Biochemist: The target is small ribosomal subunit protein bS6, from unclassified Candidatus Omnitrophota: MNDYEGLFITKSDLKEEELKNVLKVITDVIAKNGGSVTKEENWGKRQLAYPIKKAKEAYYHKIDFTAPTDSITKMEGAYRLNADILRTMITRK

The starting design is a 91-residue minibinder: GKIRYRAYIPKEEDEEVILTLRFLKEDGYEPIKPSEVSEDDVLRAGFRAMQYAEKKYGKKANIEFDDDEDETEEEFLERMKDAEVVEITLN

This is the structural model for those sequences.
């Protein structure tokens, strides 16, 4: 069990209900892989420091969580399959 | 090699804090282009800079792209002469 910080960047054109659904996917994947969310920060829509697929804006979500080390690759794989998630950056604290 | 991340935060009375990032080699003072840095590291540095600015100034923070091809480094530094300069650390 290690402490992680996840930065999740999602499409800027998501409506409120779609955004709620993407956030639920993010947290469900953590739980499914033996993790536990410790803090959530919704940063809203912000400018990207580097364009992603020509997008210059996106929603930022910071989620701190604990998880087994061998689960991170599985989580990243699941997030990669979600078209609404533009980037997943998980770093160990 | 190692990249240093520098945020320039102008002293403005706007609703939002608008900051600019620069990327430097470990031993250099000359900026390198964002395209010469890992995309993920650029995005993480941007987020860290926004975290810092929001905590310090109590306002929403955003990043302005530094895409003015005609601005020299000397002109940039003059424009930012009153800005707070912060080194951003990635872990």
């Amino acid at each position: 069990m290690n402490d992680y910080e996840g930065l999740f960047i999602t499409k800027s054109d998501l409506k409120e209900e779609e955004l709620k659904n993407v956030l639920k996917v993010i947290t469900d994947v953590i739980a499914k892989n033996g993790g536990s969310v410790t803090k959530e920060e919704n940063w809203g829509k912000r400018q990207l420091a580097y364009p992603i697929k020509k997008a210059k804006e996106a929603y930022y979500h910071k989620i701190d969580f604990t998880a087994p080390t061998d689960s991170i690759t599985k989580m990243e794989g699941a997030y990669r399959l979600n078209a609404d998630i533009l980037r997943t950056m998980i770093t160990r604290k | 090699g190692k990249i240093r991340y520098r945020a320039y935060i102008p002293k403005e009375e706007d609703e939002e804090v608008i900051l600019t990032l620069r990327f430097l080699k470990e031993d250099g003072y000359e900026p390198i282009k964002p395209s010469e840095v890992s995309e993920d590291d650029v995005l993480r540095a941007g987020f860290r800079a926004m975290q810092y600015a929001e905590k310090k100034y109590g306002k929403k923070a955003n990043i302005e792209f530094d895409d003015d091809e005609d601005e020299t480094e000397e002109e940039f530094l003059e424009r930012m002469k009153d800005a707070e300069v912060v080194e951003i650390t990635l872990n």

Where do they meet?

Structural biologist: The binder's first helix lies across the target's strands and its L48 to I52 loop, while the binder's third strand runs beside target R46 to A49. The structures and all effects on binding are computed, not measured.

Biochemist: Call the best design so far the parent. Where does a binder variant with L43E and R48Q stand against it?

Structural biologist: Far behind, as predicted. Helix residue L43 nestles among target I9, L48, Y50, I52 and M89. Glutamate finds hydrogen bonds to target Y60 and the Y50 backbone, but these probably cannot repay burying a charge. R48Q also removes a salt bridge to target E5.

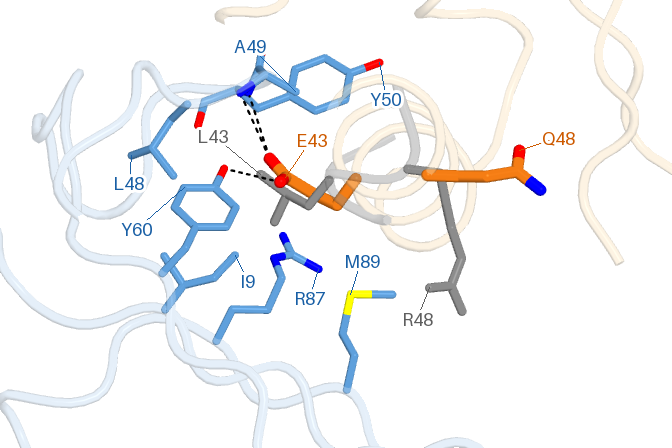
L43E and R48Q, with old side chains gray, new ones orange, and target residues including Y50, Y60 and M89 blue. These views use one predicted model apiece and draw its polar contacts as dashes; the discussion ignores those that don't recur across predictions.

Biochemist: Will R48Q with F65L let the binder engage more strongly?

Structural biologist: No, less strongly in the model. The bridge to target E5 goes again, and in the binder's loop, leucine reaches only target A49, where phenylalanine also covers P51 and K56. Either loss could matter.

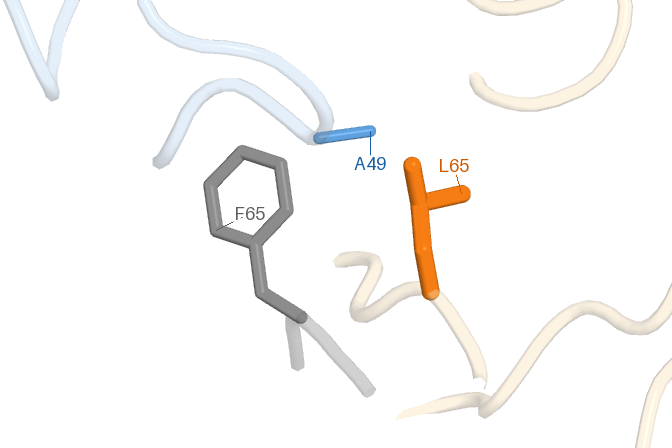
F65L beside target A49, with the old binder laid onto the new pose.

Biochemist: Do D40I and A61F make it bind better?

Structural biologist: No, predicted binding is much worse. Isoleucine still touches target M89 but cannot pair with R87. On the binder's third strand, position 61 loses its backbone hydrogen bond to target R46, so two separate polar anchors disappear together.

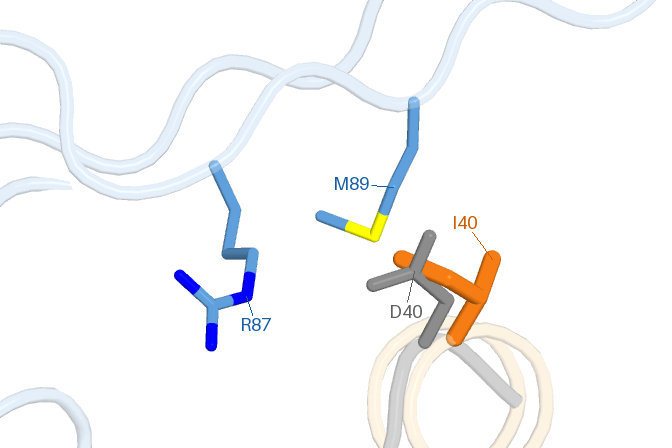
D40I with target R87 and M89.

Biochemist: Is V42I with F47W a gain or a loss?

Structural biologist: A predicted gain, and this variant becomes the parent. On the helix, I42 keeps valine's contacts with target A49 and Y50. W47 still rests against target L7, W43, Y60 and K62 and adds a hydrogen bond to E5, as does binder Q51. Tryptophan's ring NH plausibly suits a hydrophobic patch with an acidic edge, though either swap may contribute.

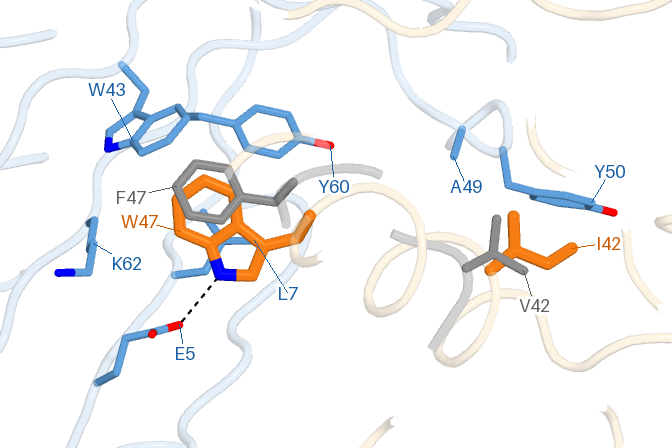
F47W and V42I with target E5, W43, A49, Y50 and Y60.

Biochemist: If this parent acquires E39G and L43F, which way does binding move?

Structural biologist: Sharply downward, by the prediction. Glycine gives up contact with target Y50 and a salt bridge to R87, and may loosen the helix. F43 touches more target residues than leucine, but its bulk may disturb the fit: binder I42 leaves target A49, and binder Q51 loses its hydrogen bond.

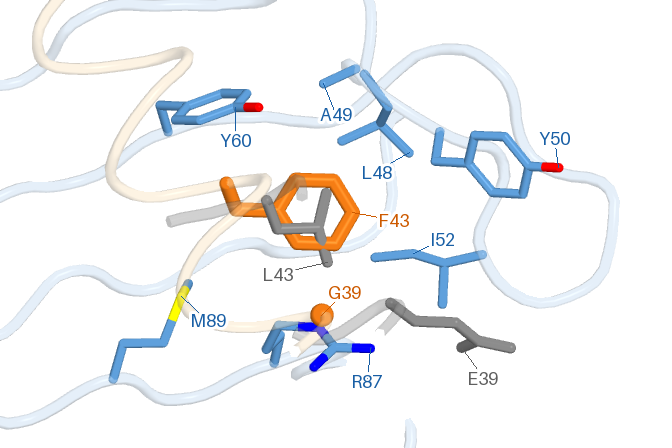
L43F and E39G with target L48, Y50, I52 and R87.

Biochemist: Where does the variant with I42A and N62S stand?

Structural biologist: Behind the parent in computed binding. Alanine retains target Y50 but misses A49, while serine, on the third strand, loses asparagine's hydrogen bond to the backbone of target Q47. Both may simply be too short.

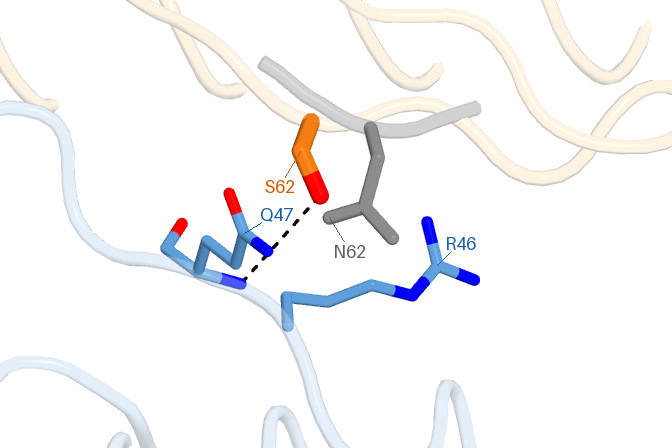
N62S beside target R46 and Q47.

Biochemist: Will L19Y and I63F strengthen the interaction?

Structural biologist: Yes, it is predicted to be stronger, and both swaps carry forward. On the third strand, isoleucine touches only target A49, whereas phenylalanine spreads over Q47, L48 and A49. Binder M50 also gains target W43, and binder K60 hydrogen-bonds to the backbone of target K45. The broader ring is a plausible cause. Position 19, on the second strand, has no stable target contact either way, but could act indirectly.

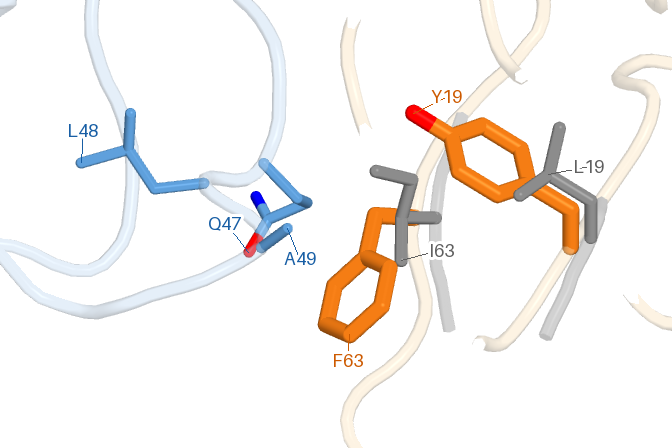
I63F and L19Y, with target Q47, L48 and A49.

Biochemist: Do M50R and F63Y improve binding?

Structural biologist: No, it is expected to fall steeply. In the parent, helix residue M50 lies against target W43, R46 and Y60, so arginine might bring like charges together. The variant cannot be placed reliably, however, leaving its contacts unknown.

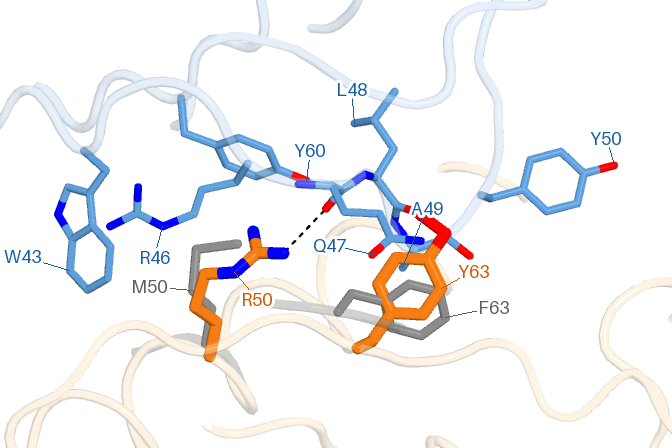
M50R and F63Y with target W43, R46, Q47 and Y60.

Biochemist: Is I42L with Q51A a gain or a loss?

Structural biologist: A large predicted loss. Leucine, branched differently from isoleucine, keeps target Y50 but not A49. Further along the helix, alanine still touches target W43 but cannot hydrogen-bond to E5. Both shape and polar pairing may be involved.

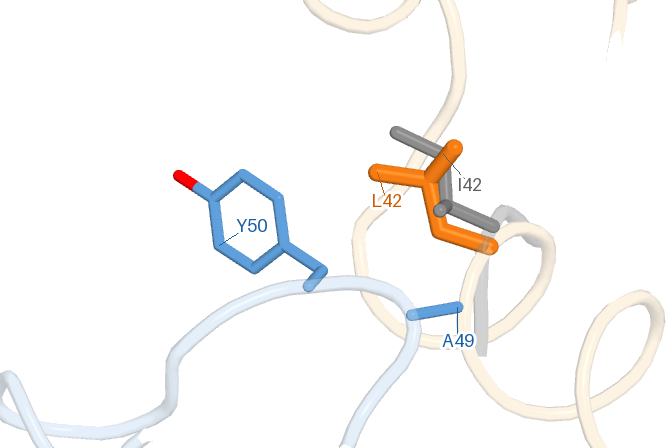
I42L beside target A49 and Y50.

Biochemist: Suppose the parent takes F63R and F65H. Where does binding go?

Structural biologist: Far downward, in the model. Arginine hydrogen-bonds to the backbone of target A49 but gives up Q47 and L48. Histidine loses target P51 and only grazes K56. This stretch seems to prefer broad nonpolar rings.

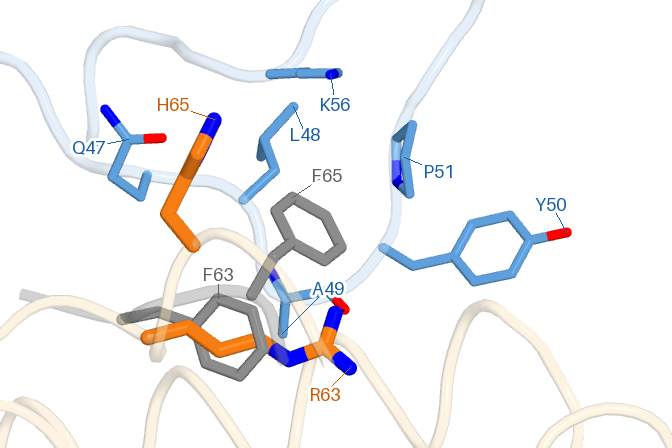
F63R and F65H with target Q47, A49, P51 and K56.

Biochemist: How does Y19L with W47F compare with the parent?

Structural biologist: It is predicted to fall far behind. Phenylalanine keeps tryptophan's packing partners, but binder positions 47 and 51 both lose their hydrogen bonds to target E5. L19 has no lasting target contact, so the contacts cannot explain any part it plays.

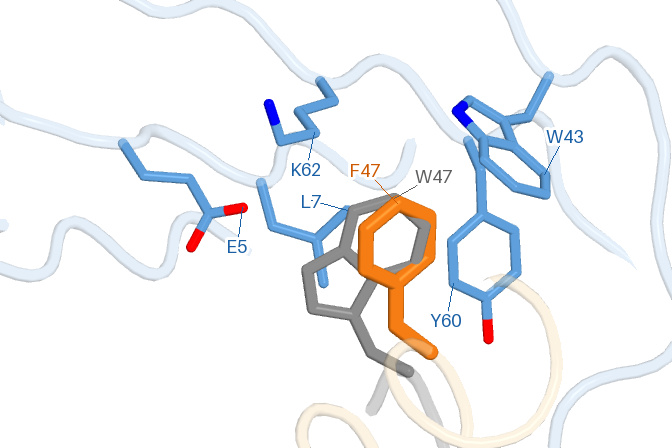
W47F with target E5, L7, W43, Y60 and K62.

Biochemist: Will I42A and Q51E give a tighter hold?

Structural biologist: No, a much weaker one is expected. Alanine again misses target A49. Glutamate forms a salt bridge with target K62, but replaces a hydrogen bond to E5 with a nearby negative charge, which probably repels it.

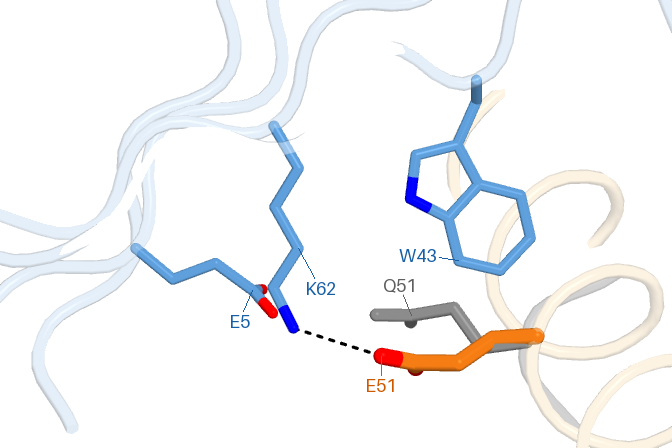
Q51E with target E5, W43 and K62.

Biochemist: Do L43M and K60Q make it bind better?

Structural biologist: No, modelled binding is worse. Methionine keeps target L48, Y50 and M89 but loses I52. In the binder's loop, glutamine removes a positive charge near target R46, yet forfeits the hydrogen bond to K45. Any electrostatic relief seems outweighed.

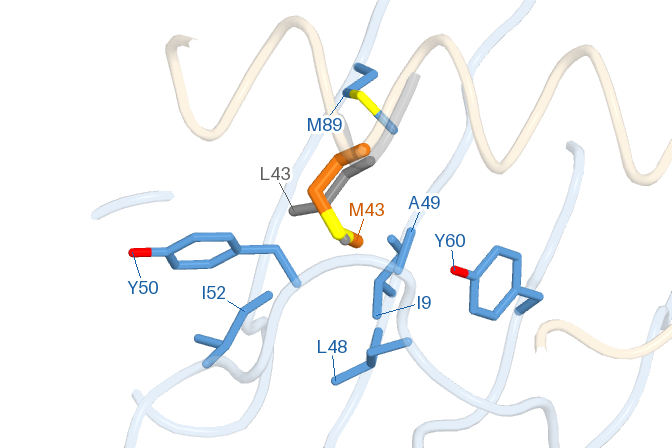
L43M among target L48, Y50, I52 and M89.

Biochemist: Is W47S with E54T a gain or a loss?

Structural biologist: A heavy loss, by the calculation. Serine removes the large ring that meets target L7, W43 and Y60, and threonine removes the helix charge paired with target R46. That is inferred from the parent, since no dependable arrangement emerges for this variant.

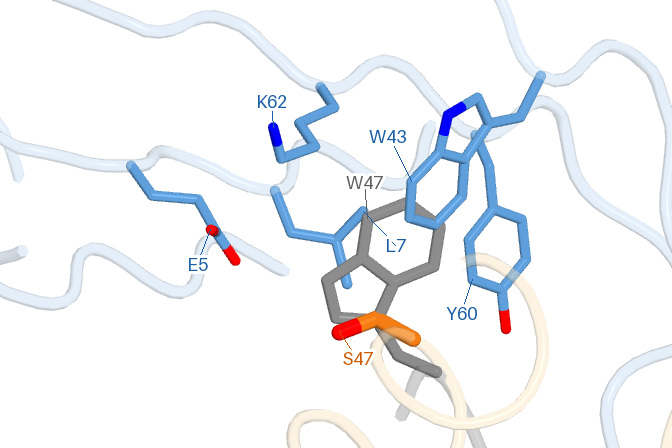
W47S with target E5, L7, W43, Y60 and K62.

Biochemist: Which way would I42V and W47F move binding?

Structural biologist: Downward, the model suggests. Restoring these starting residues preserves their packing partners, but the hydrogen bonds from binder positions 47 and 51 to target E5 vanish again. This supports a role for tryptophan without isolating it.

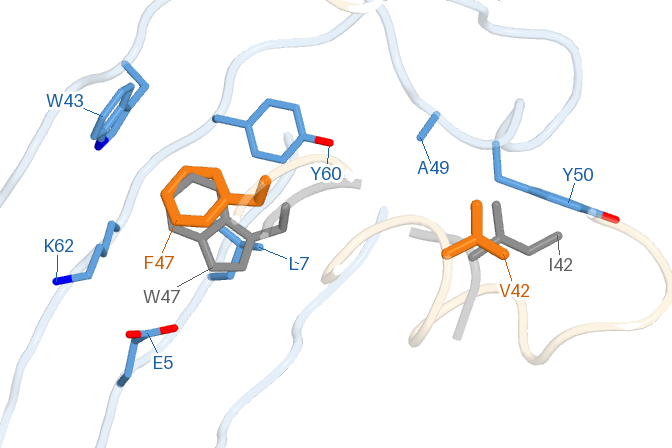
W47F and I42V with target E5, W43, A49 and Y50.

Biochemist: Where does the variant with E39P and D40E stand?

Structural biologist: About level in predicted binding, so the parent stays. Proline keeps target Y50 but drops a salt bridge to R87. Binder E40 maintains the other bridge, though it leaves target M89. One acid may suffice here, and proline is often tolerated near the start of a helix.

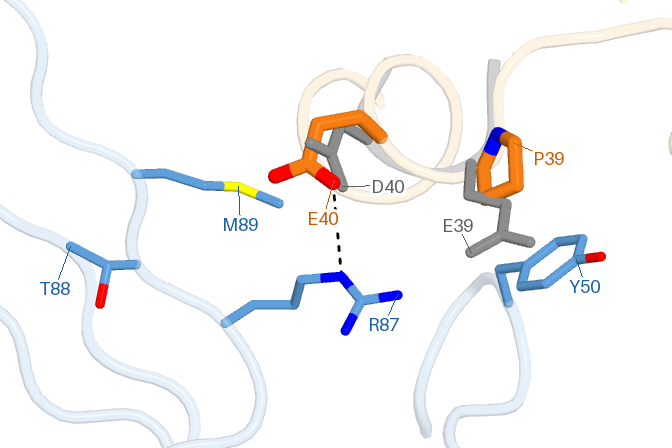
D40E and E39P with target Y50, R87 and M89.

Biochemist: Will R44L and A61Y let it engage more strongly?

Structural biologist: No, far less strongly, as computed. Helix position 44 still touches target M89, and position 61 keeps its backbone bond to target R46, so their own contacts don't explain it. Elsewhere, binder L43, F63 and F65 each lose a partner, perhaps reflecting a shifted fit.

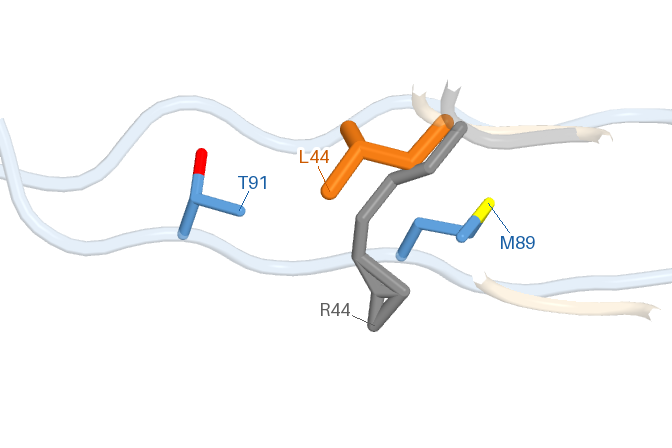
R44L beside target M89 and T91.

Biochemist: Which design is best overall?

Structural biologist: The one carrying L19Y, V42I, F47W and I63F, predicted to bind far better than the start: GKIRYRAYIPKEEDEEVIYTLRFLKEDGYEPIKPSEVSEDDILRAGWRAMQYAEKKYGKKANFEFDDDEDETEEEFLERMKDAEVVEITLN

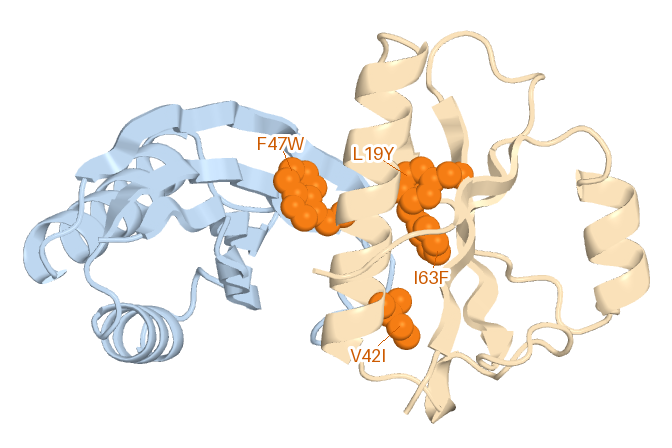
The final complex, with the target pale blue, the binder pale orange and side chains that differ from the start as orange spheres.

Biochemist: What does this target want from a binder?

Structural biologist: The swaps come in pairs, so individual preferences are inferences. On the binder's helix, the predictions favor isoleucine at 42 against target A49 and Y50, leucine at 43 among L48, Y50, I52 and M89, and methionine at 50 against W43 and Y60. They favor hydrogen-bond donors facing target E5, namely binder W47 and Q51, with R48 supplying a salt bridge. Acids at binder 40 and 54 complement target R87 and R46, while the acid at 39 looks replaceable.

Along the binder's third strand and adjoining loops, they favor K60, a small A61 and N62 for hydrogen bonds to target K45 through Q47, then phenylalanines at 63 and 65 to cover target Q47 to A49, P51 and K56.

They disfavor variants that put charge at binder 43, 50 or 63, an acid at 51, or a bulky ring at 61, and those that shrink 42 or 47. Extra contacts alone are no guarantee: the favored designs add them while keeping the polar anchors in place.